# Editing a minibinder against a HEAT repeat protein

The target is a HEAT repeat domain-containing protein from Sphingobacteriaceae.

Target sequence: MKDNDLKTYRQMLDALQFKELEYALGKLSFGDRKDAIHLLAYNSDTDESNLTIYTFLQSLLYKHESVEVHFFASQVMAFTLNHVDKAELIGLFHALRASELDPQDADILEYLLYFNHIPEKLLGDGKAIEIAKQVILKKPESKAAQLTLAKLAYK

Starting binder: MSKIEKFAELIIDRRRKRFSDEVRKILKENKEELYKAINSREGLSEIINFAVELLEELEEEEEK

Computed backbone of the complex, before any changes:
């Protein structure tokens, strides 16, 4: 992504110009749009986080709730901004909502298991076991699901 | 180490609030490439599986 484009997106974000930002990002491929949003969320050159990106993502969900935007918001909060207090909990909320909207999506279910394995164990063992059983049915090679189920043998 | 594995290690390191200078440098030098690698469902699944495996290995080592 060009530095001038990213600077323009950042200016729109900082000015709360969400309609303009959505339109500008809409000219990018879906993958490039995701890349831009990660870069807007965290500036590794300055070590600065911009939580206004989360407000932008919520504005998109308010207009049209979608599985993919919930799931992506989870990734931004739980990965890109995971040094921010409670960001992983916010990420869990969005991943759970994405799974509620598309309960057959084994990729989202597998992703949810991450939240059981972090030290804070934001996703409880009972729920994680239920999820891992569903993941194994569709993705029998999933190491996340296998490791989660191995905890069942340890009582 | 693959780009996916490096990104999984970055995620885990950042969440512990221990910002290794080496890990931060990896992100600064590869940020667009790393984010592009996880933009697919397949890439994300690989990073999750590696991250879970690494988290369990780290838990075992802490028990020593």
């Amino acid at each position: 992504m060009k530095d001038n484009d990213l600077k323009t997106y950042r200016q729109m974000l900082d000015a709360l110009q969400f309609k303009e930002l959505e339109y500008a990002l809409g000219k990018l491929s879906f993958g490039d749009r995701k890349d831009a949003i990660h870069l807007l969320a965290y500036n590794s050159d300055t070590d600065e986080s911009n939580l206004t990106i989360y407000t932008f993502l919520q504005s998109l969900l308010y207009k049209h709730e979608s599985v993919e935007v919930h799931f992506f918001a989870s990734q931004v909060m739980a990965f890109t901004l995971n040094h921010v207090d409670k960001a992983e909990l916010i990420g869990l909320f969005h991943a759970l909502r994405a799974s509620e909207l598309d309960p057959q999506d084994a990729d989202i279910l597998e992703y949810l298991l991450y939240f059981n394995h972090i030290p804070e164990k934001l996703l409880g063992d009972g729920k994680a076991i239920e999820i891992a059983k569903q993941v194994i049915l569709k993705k029998p090679e999933s190491k996340a699901a296998q490791l989660t189920l191995a905890k069942l043998a340890y009582k | 180490m693959s780009k996916i594995e490096k990104f999984a290690e970055l995620i885990i390191d950042r969440r512990r609030k221990r910002f290794s200078d080496e890990v931060r440098k990896i992100l600064k030098e590869n940020k667009e490439e790393l984010y592009k690698a996880i933009n697919s469902r397949e890439g994300l699944s690989e990073i999750i599986n590696f991250a879970v495996e690494l988290l369990e290995e780290l838990e075992e080592e802490e028990e020593k």

All structures and binding outcomes here are computational predictions, and none has been measured.

## Trial 1: L27→H, S45→K, V52→Y

Q: Binder L27 rests against target Y42 and S44, binder S45 hydrogen-bonds to target E110 and K139, and binder V52 meets target H117, A144 and L147. What follows from histidine, lysine and tyrosine, respectively?

A: A large predicted loss. Binder K45 lies near the target's likewise positive K139, and binder N49 loses hydrogen bonds to target E110 and K143. Repulsion or the bulk of Y52 may unsettle the binder's third helix.

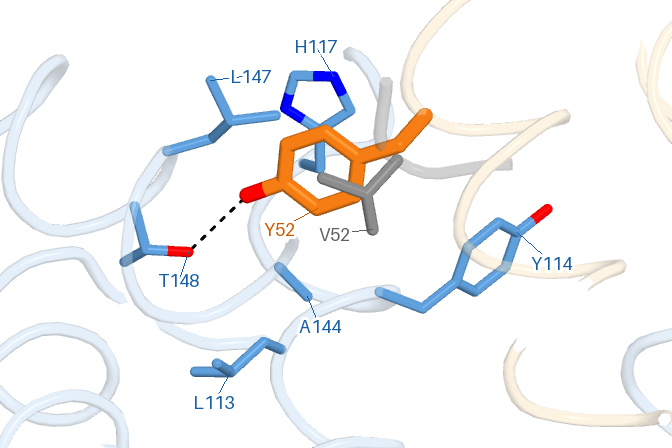
Binder V52→Y, with the old side chain gray, the new one orange, and target residues including H117, A144 and L147 blue. In every panel, a dashed line is a polar contact in that particular model; only those that persist from model to model count as bonds in the text.

## Trial 2: R14→K, E32→R, L55→M

Q: Binder R14 touches target Y42 and hydrogen-bonds to T80 and H83. Binder E32 bonds to the target's M1 backbone, and binder L55 lies against target Y114, H117 and I118. Do these replacements matter?

A: Predicted affinity hardly moves. The lysine keeps only the T80 bond, the arginine forms a salt bridge with target D3, and the methionine retains leucine's partners. Losses and gains may cancel.

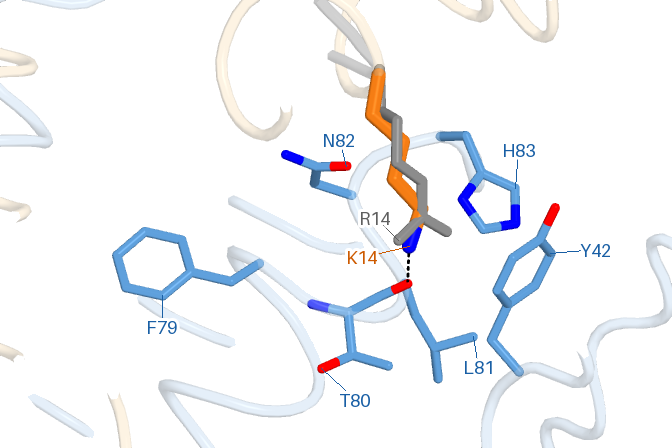
Binder R14→K near target Y42, T80 and H83.

## Trial 3: Y35→T, V52→F

Q: Binder Y35, in the second helix, leans on target H38 and L39. What if it shrinks while binder V52, beside target H117, A144 and L147, grows a ring?

A: The modelled interface deteriorates sharply. The binder cannot be placed reliably, so contacts offer no explanation. Both aromatic replacements of V52 accompany large losses, hinting at limited room, though neither is tested alone.

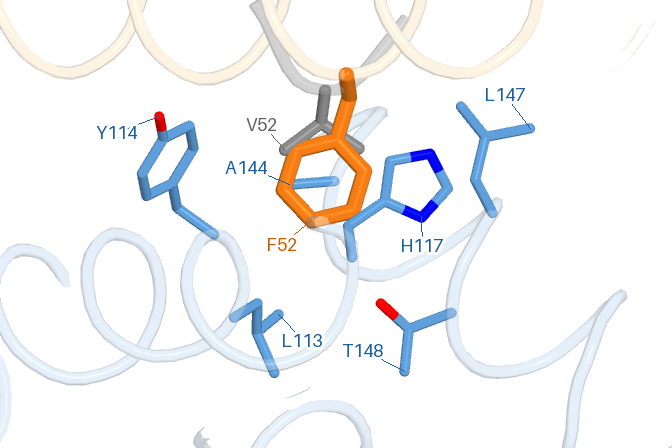
Binder V52→F with target H117, A144 and L147.

## Trial 4: F19→L, E32→Y

Q: F19, in a binder loop, touches target H83, while binder E32 bonds to the target's M1 backbone. How do leucine and tyrosine fare?

A: Predicted binding is about the same. Binder L19 only grazes target Y42 and D47, whereas binder Y32 meets target M1 and L39 and hydrogen-bonds to D3, perhaps compensating.

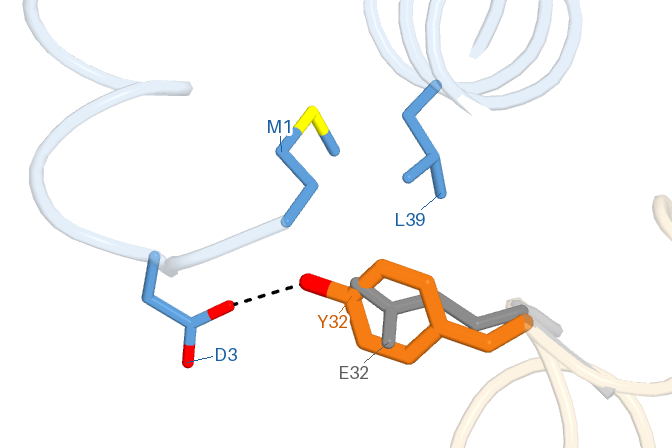
Binder E32→Y beside target M1, D3 and L39.

## Trial 5: K28→E, V52→I

Q: Binder K28 touches target S44, and binder V52 sits against target H117, A144 and L147. What comes of reversing the former's charge and slightly enlarging the latter?

A: The modelled interface holds steady. Binder E28 hydrogen-bonds to S44 but approaches the target's negative D45, and binder R24 loses its salt bridge to target D47. Isoleucine trades target L147 for L113 and Y114, suggesting that modest growth fits here.

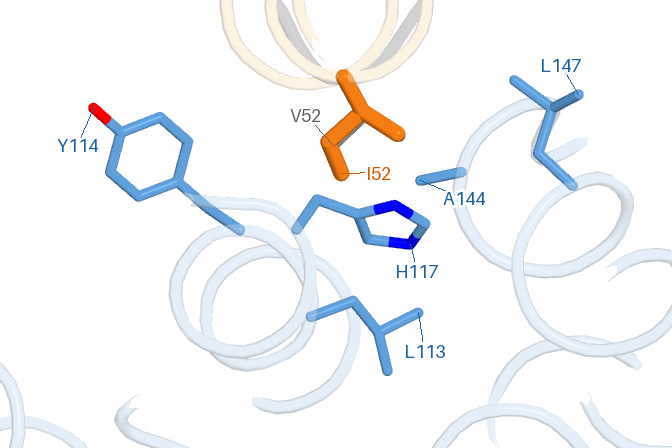
Binder V52→I among target L113, Y114, H117 and A144.

## Trial 6: R15→H

Q: R15, in the binder's first helix, forms salt bridges with target E88 and E120 and touches N82 and I118. Can histidine stand in?

A: Yes, with little predicted change. It hydrogen-bonds to target E88 and contacts I118 and P119. Binder R14 switches partners and takes over the bridge to E120, which may cushion the missing charge.

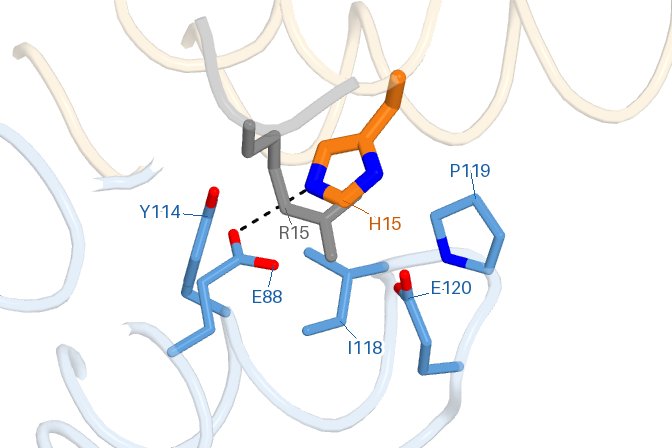
Binder R15→H near target E88, I118 and E120, with the old binder superimposed on the new pose.

## Trial 7: R15→M, K28→N, Y35→L

Q: Binder R15 pairs with target E88 and E120, binder K28 touches target S44, and binder Y35 meets target H38 and L39. What happens without these charges and this ring?

A: Expected binding stays level. Methionine keeps only target I118, asparagine hydrogen-bonds to target S44 and D45, and leucine preserves tyrosine's contacts. Apparently none of the original side chains is indispensable in this setting.

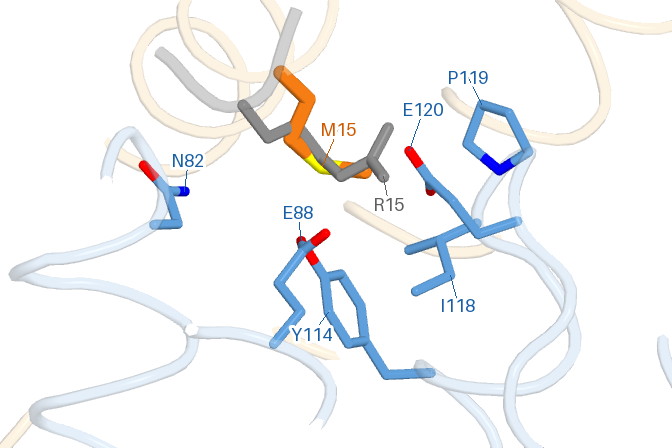
Binder R15→M with target E88, I118 and E120.

## Trial 8: I11→N, R41→Y

Q: Binder I11 lies against target F79. Binder R41 touches target F71 and forms salt bridges with E68, D105 and D107. What do asparagine and tyrosine do?

A: They are predicted to impair binding severely, and no dependable bound arrangement emerges. Losing a hydrophobic partner for F79, a positive partner for the acidic cluster, or both could be responsible.

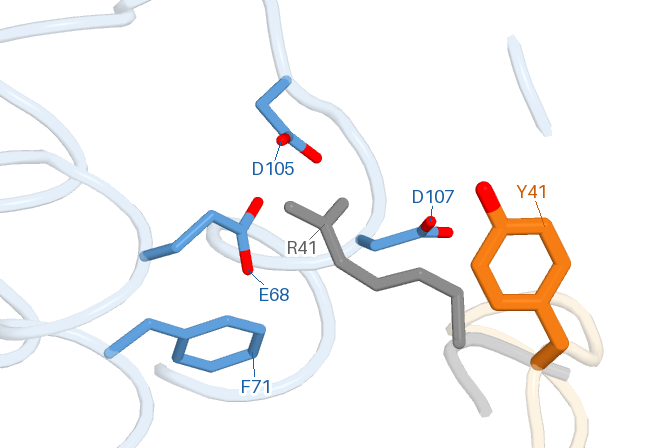
Binder R41→Y, overlaid on the earlier design's pose, near target E68, F71, D105 and D107.

## Trial 9: K28→R, A51→P

Q: Binder K28 contacts target S44, and A51, within the binder's third helix, contacts target Y114. What is the effect of arginine and proline?

A: Predicted affinity decreases steeply, and the binder's placement becomes uncertain. Proline is the likelier cause, since it disrupts helical hydrogen bonding and other replacements of K28 appear tolerated, but the edits are not separated.

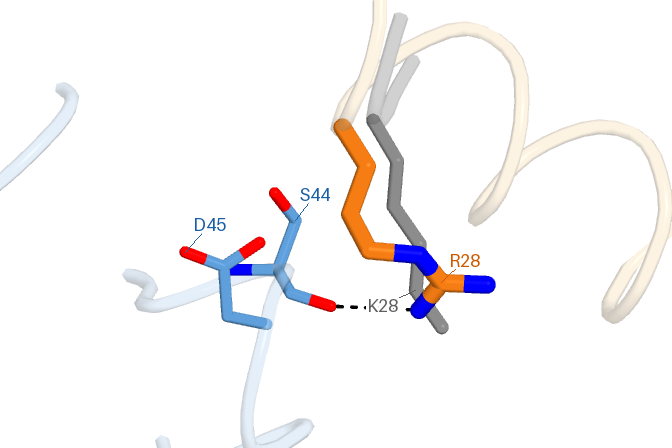
Binder K28→R beside target S44 and D45.

## Trial 10: L44→F

Q: The working design is still the starting sequence, whose L44 sits among target F71, Q75, F79 and Y111. How does phenylalanine compare?

A: It is predicted to improve binding and enters the working design. The ring keeps the same partners, while binder I38 gains contact and a backbone hydrogen bond with target Q75. Phenylalanine may fit this largely aromatic patch more snugly than leucine.

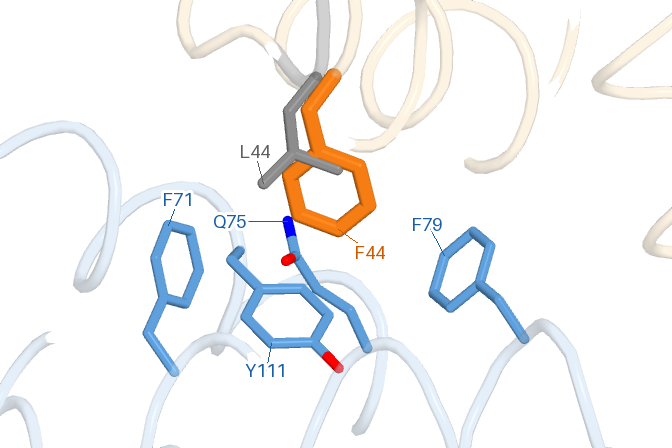
Binder L44→F among target F71, Q75, F79 and Y111.

## Trial 11: E53→L

Q: Binder E53 rests against target K143 and L147. Does a hydrophobic side chain make a difference?

A: Hardly any is predicted. Leucine keeps L147 and loses K143, suggesting that the glutamate's charge contributes little. The edit is not kept.

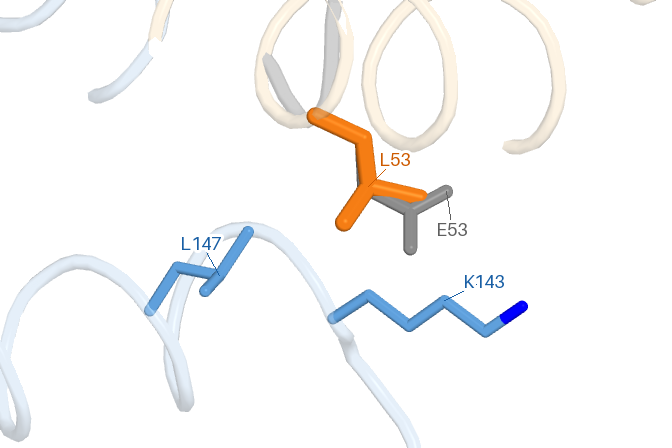
Binder E53→L beside target K143 and L147.

## Trial 12: R41→F

Q: Binder R41 bridges to target E68, D105 and D107 and also touches the F71 ring. What if it alone becomes phenylalanine?

A: This is expected to hurt greatly. The salt bridges vanish, and the new ring touches only target D107. The acidic cluster seems to need a positive partner, consistent with trial 8.

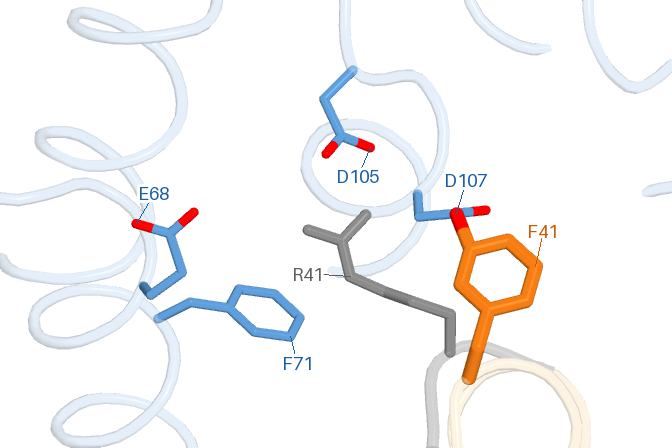
Binder R41→F with target E68, F71, D105 and D107.

## Trial 13: F44→Y, V52→I

Q: Binder F44 contacts target F71, Q75, F79 and Y111, and binder V52 contacts target H117, A144 and L147. What do an added hydroxyl and an added carbon bring?

A: The predicted loss is large. Tyrosine keeps the same neighbours and isoleucine sits as in trial 5, but binder I38 loses its hold on target Q75. Since V52→I appeared tolerated earlier, suspicion falls on the hydroxyl, which may be costly to bury.

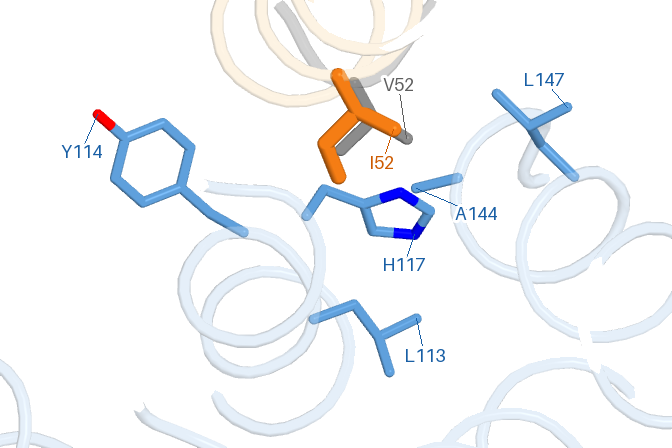
Binder V52→I near target L113, Y114, H117 and A144.

## Trial 14: R16→Y, K31→E, E56→D

Q: Binder R16 has no consistent partner, binder K31 touches target L39, and binder E56 hydrogen-bonds to target H117 and pairs with K151. How does an edit in each helix play out?

A: The modelled interface improves greatly, and all three edits join the working design. Binder Y16 reaches target P119, binder E31 adds a hydrogen bond to target S44, and the shorter aspartate keeps glutamate's polar links. The added contacts plausibly help, though no single edit can be credited.

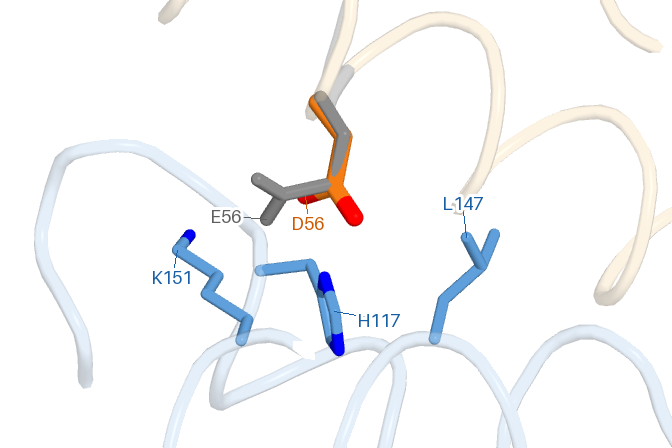
Binder E56→D with target H117, L147 and K151.

## Trial 15: R14→I, F44→M

Q: Binder R14 touches target Y42 and hydrogen-bonds to T80 and H83, while binder F44 occupies the target's F71, Q75, F79 and Y111 patch. Where do isoleucine and methionine lead?

A: Predicted affinity increases, and both edits are carried forward. Isoleucine touches only H83 and methionine gives up F71, so their own contacts do not explain the gain. It may be indirect: binder Y16 now meets target I118 and hydrogen-bonds to E120, and binder R15 bonds to the target's N82 backbone.

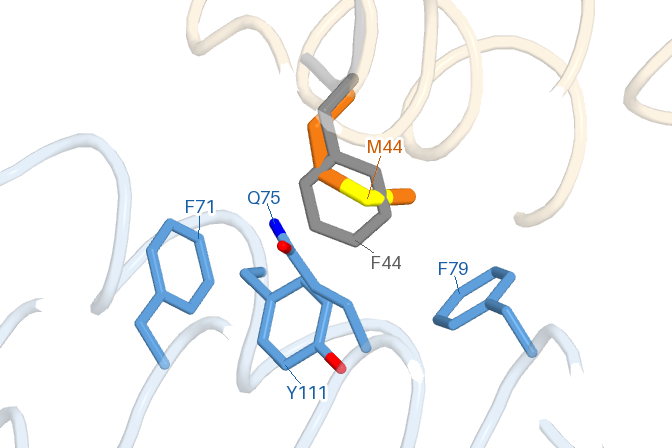
Binder F44→M among target F71, Q75, F79 and Y111.

## Trial 16: R15→Y, E31→L, K36→Q

Q: Binder R15 bridges to target E88 and E120, binder E31 touches target L39 and bonds to S44, and binder K36 pairs with target D35. What if all become uncharged?

A: A large loss is predicted, so the working design stands. Binder Y15 engages target I118 and E120 while binder Y16 loses both, suggesting competition between the tyrosines. Leucine forfeits the S44 hydrogen bond and glutamine scarcely reaches D35, which may add to the cost.

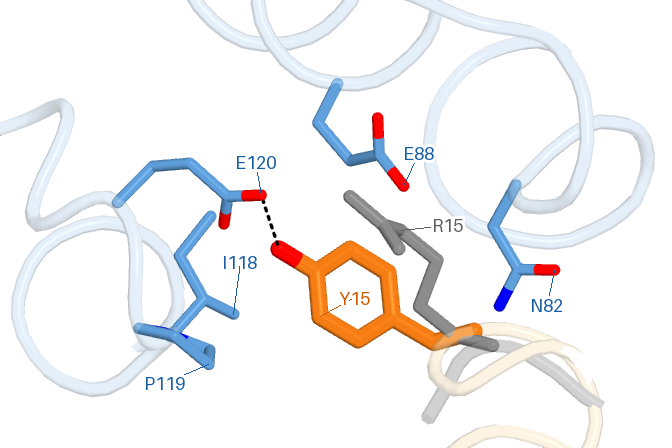
Binder R15→Y near target N82, E88, I118, P119 and E120.

## What the target asks of a binder

The best design comes from trial 15. It carries R14→I, R16→Y, K31→E, L44→M and E56→D, a large predicted gain over the start.

Final sequence: MSKIEKFAELIIDIRYKRFSDEVRKILKENEEELYKAINSREGMSEIINFAVELLDELEEEEEK

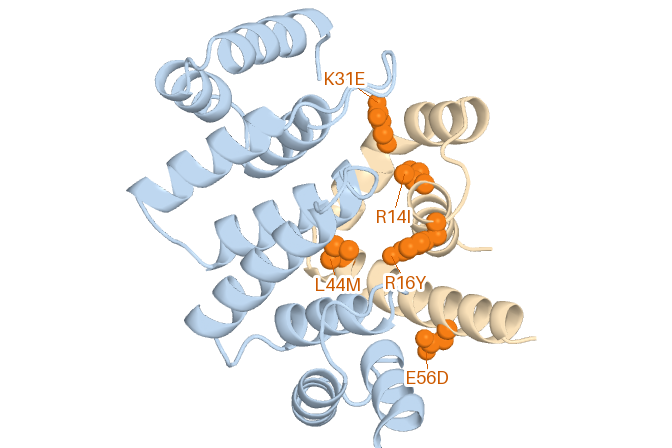
The final complex, with the target pale blue, the binder pale orange, and side chains that differ from the start as orange spheres.

The predictions most clearly favor a positive side chain at binder position 41, where arginine faces target E68, D105 and D107. At binder position 44 they favor nonpolar phenylalanine or methionine against target F79 and Y111. Binder I11, I48, A51, V52 and L55 supply further hydrophobic contact, and binder S45 and N49 hydrogen-bond to target E110, though none is tested alone.

Around this core, the predictions favor a combination: binder I14 against target H83, binder Y16 on the target's I118 to E120 loop, binder E31 bonding to target S44, and binder D56 pairing with target K151. Binder positions 28, 32 and 53 seem permissive.

The firmest warning is against replacing binder R41 with an uncharged ring. Combined edits also argue, less certainly, against giving the binder proline at 51, aromatics at 52, tyrosine at 44 or lysine at 45, and against removing the charges at 15, 31 and 36 together.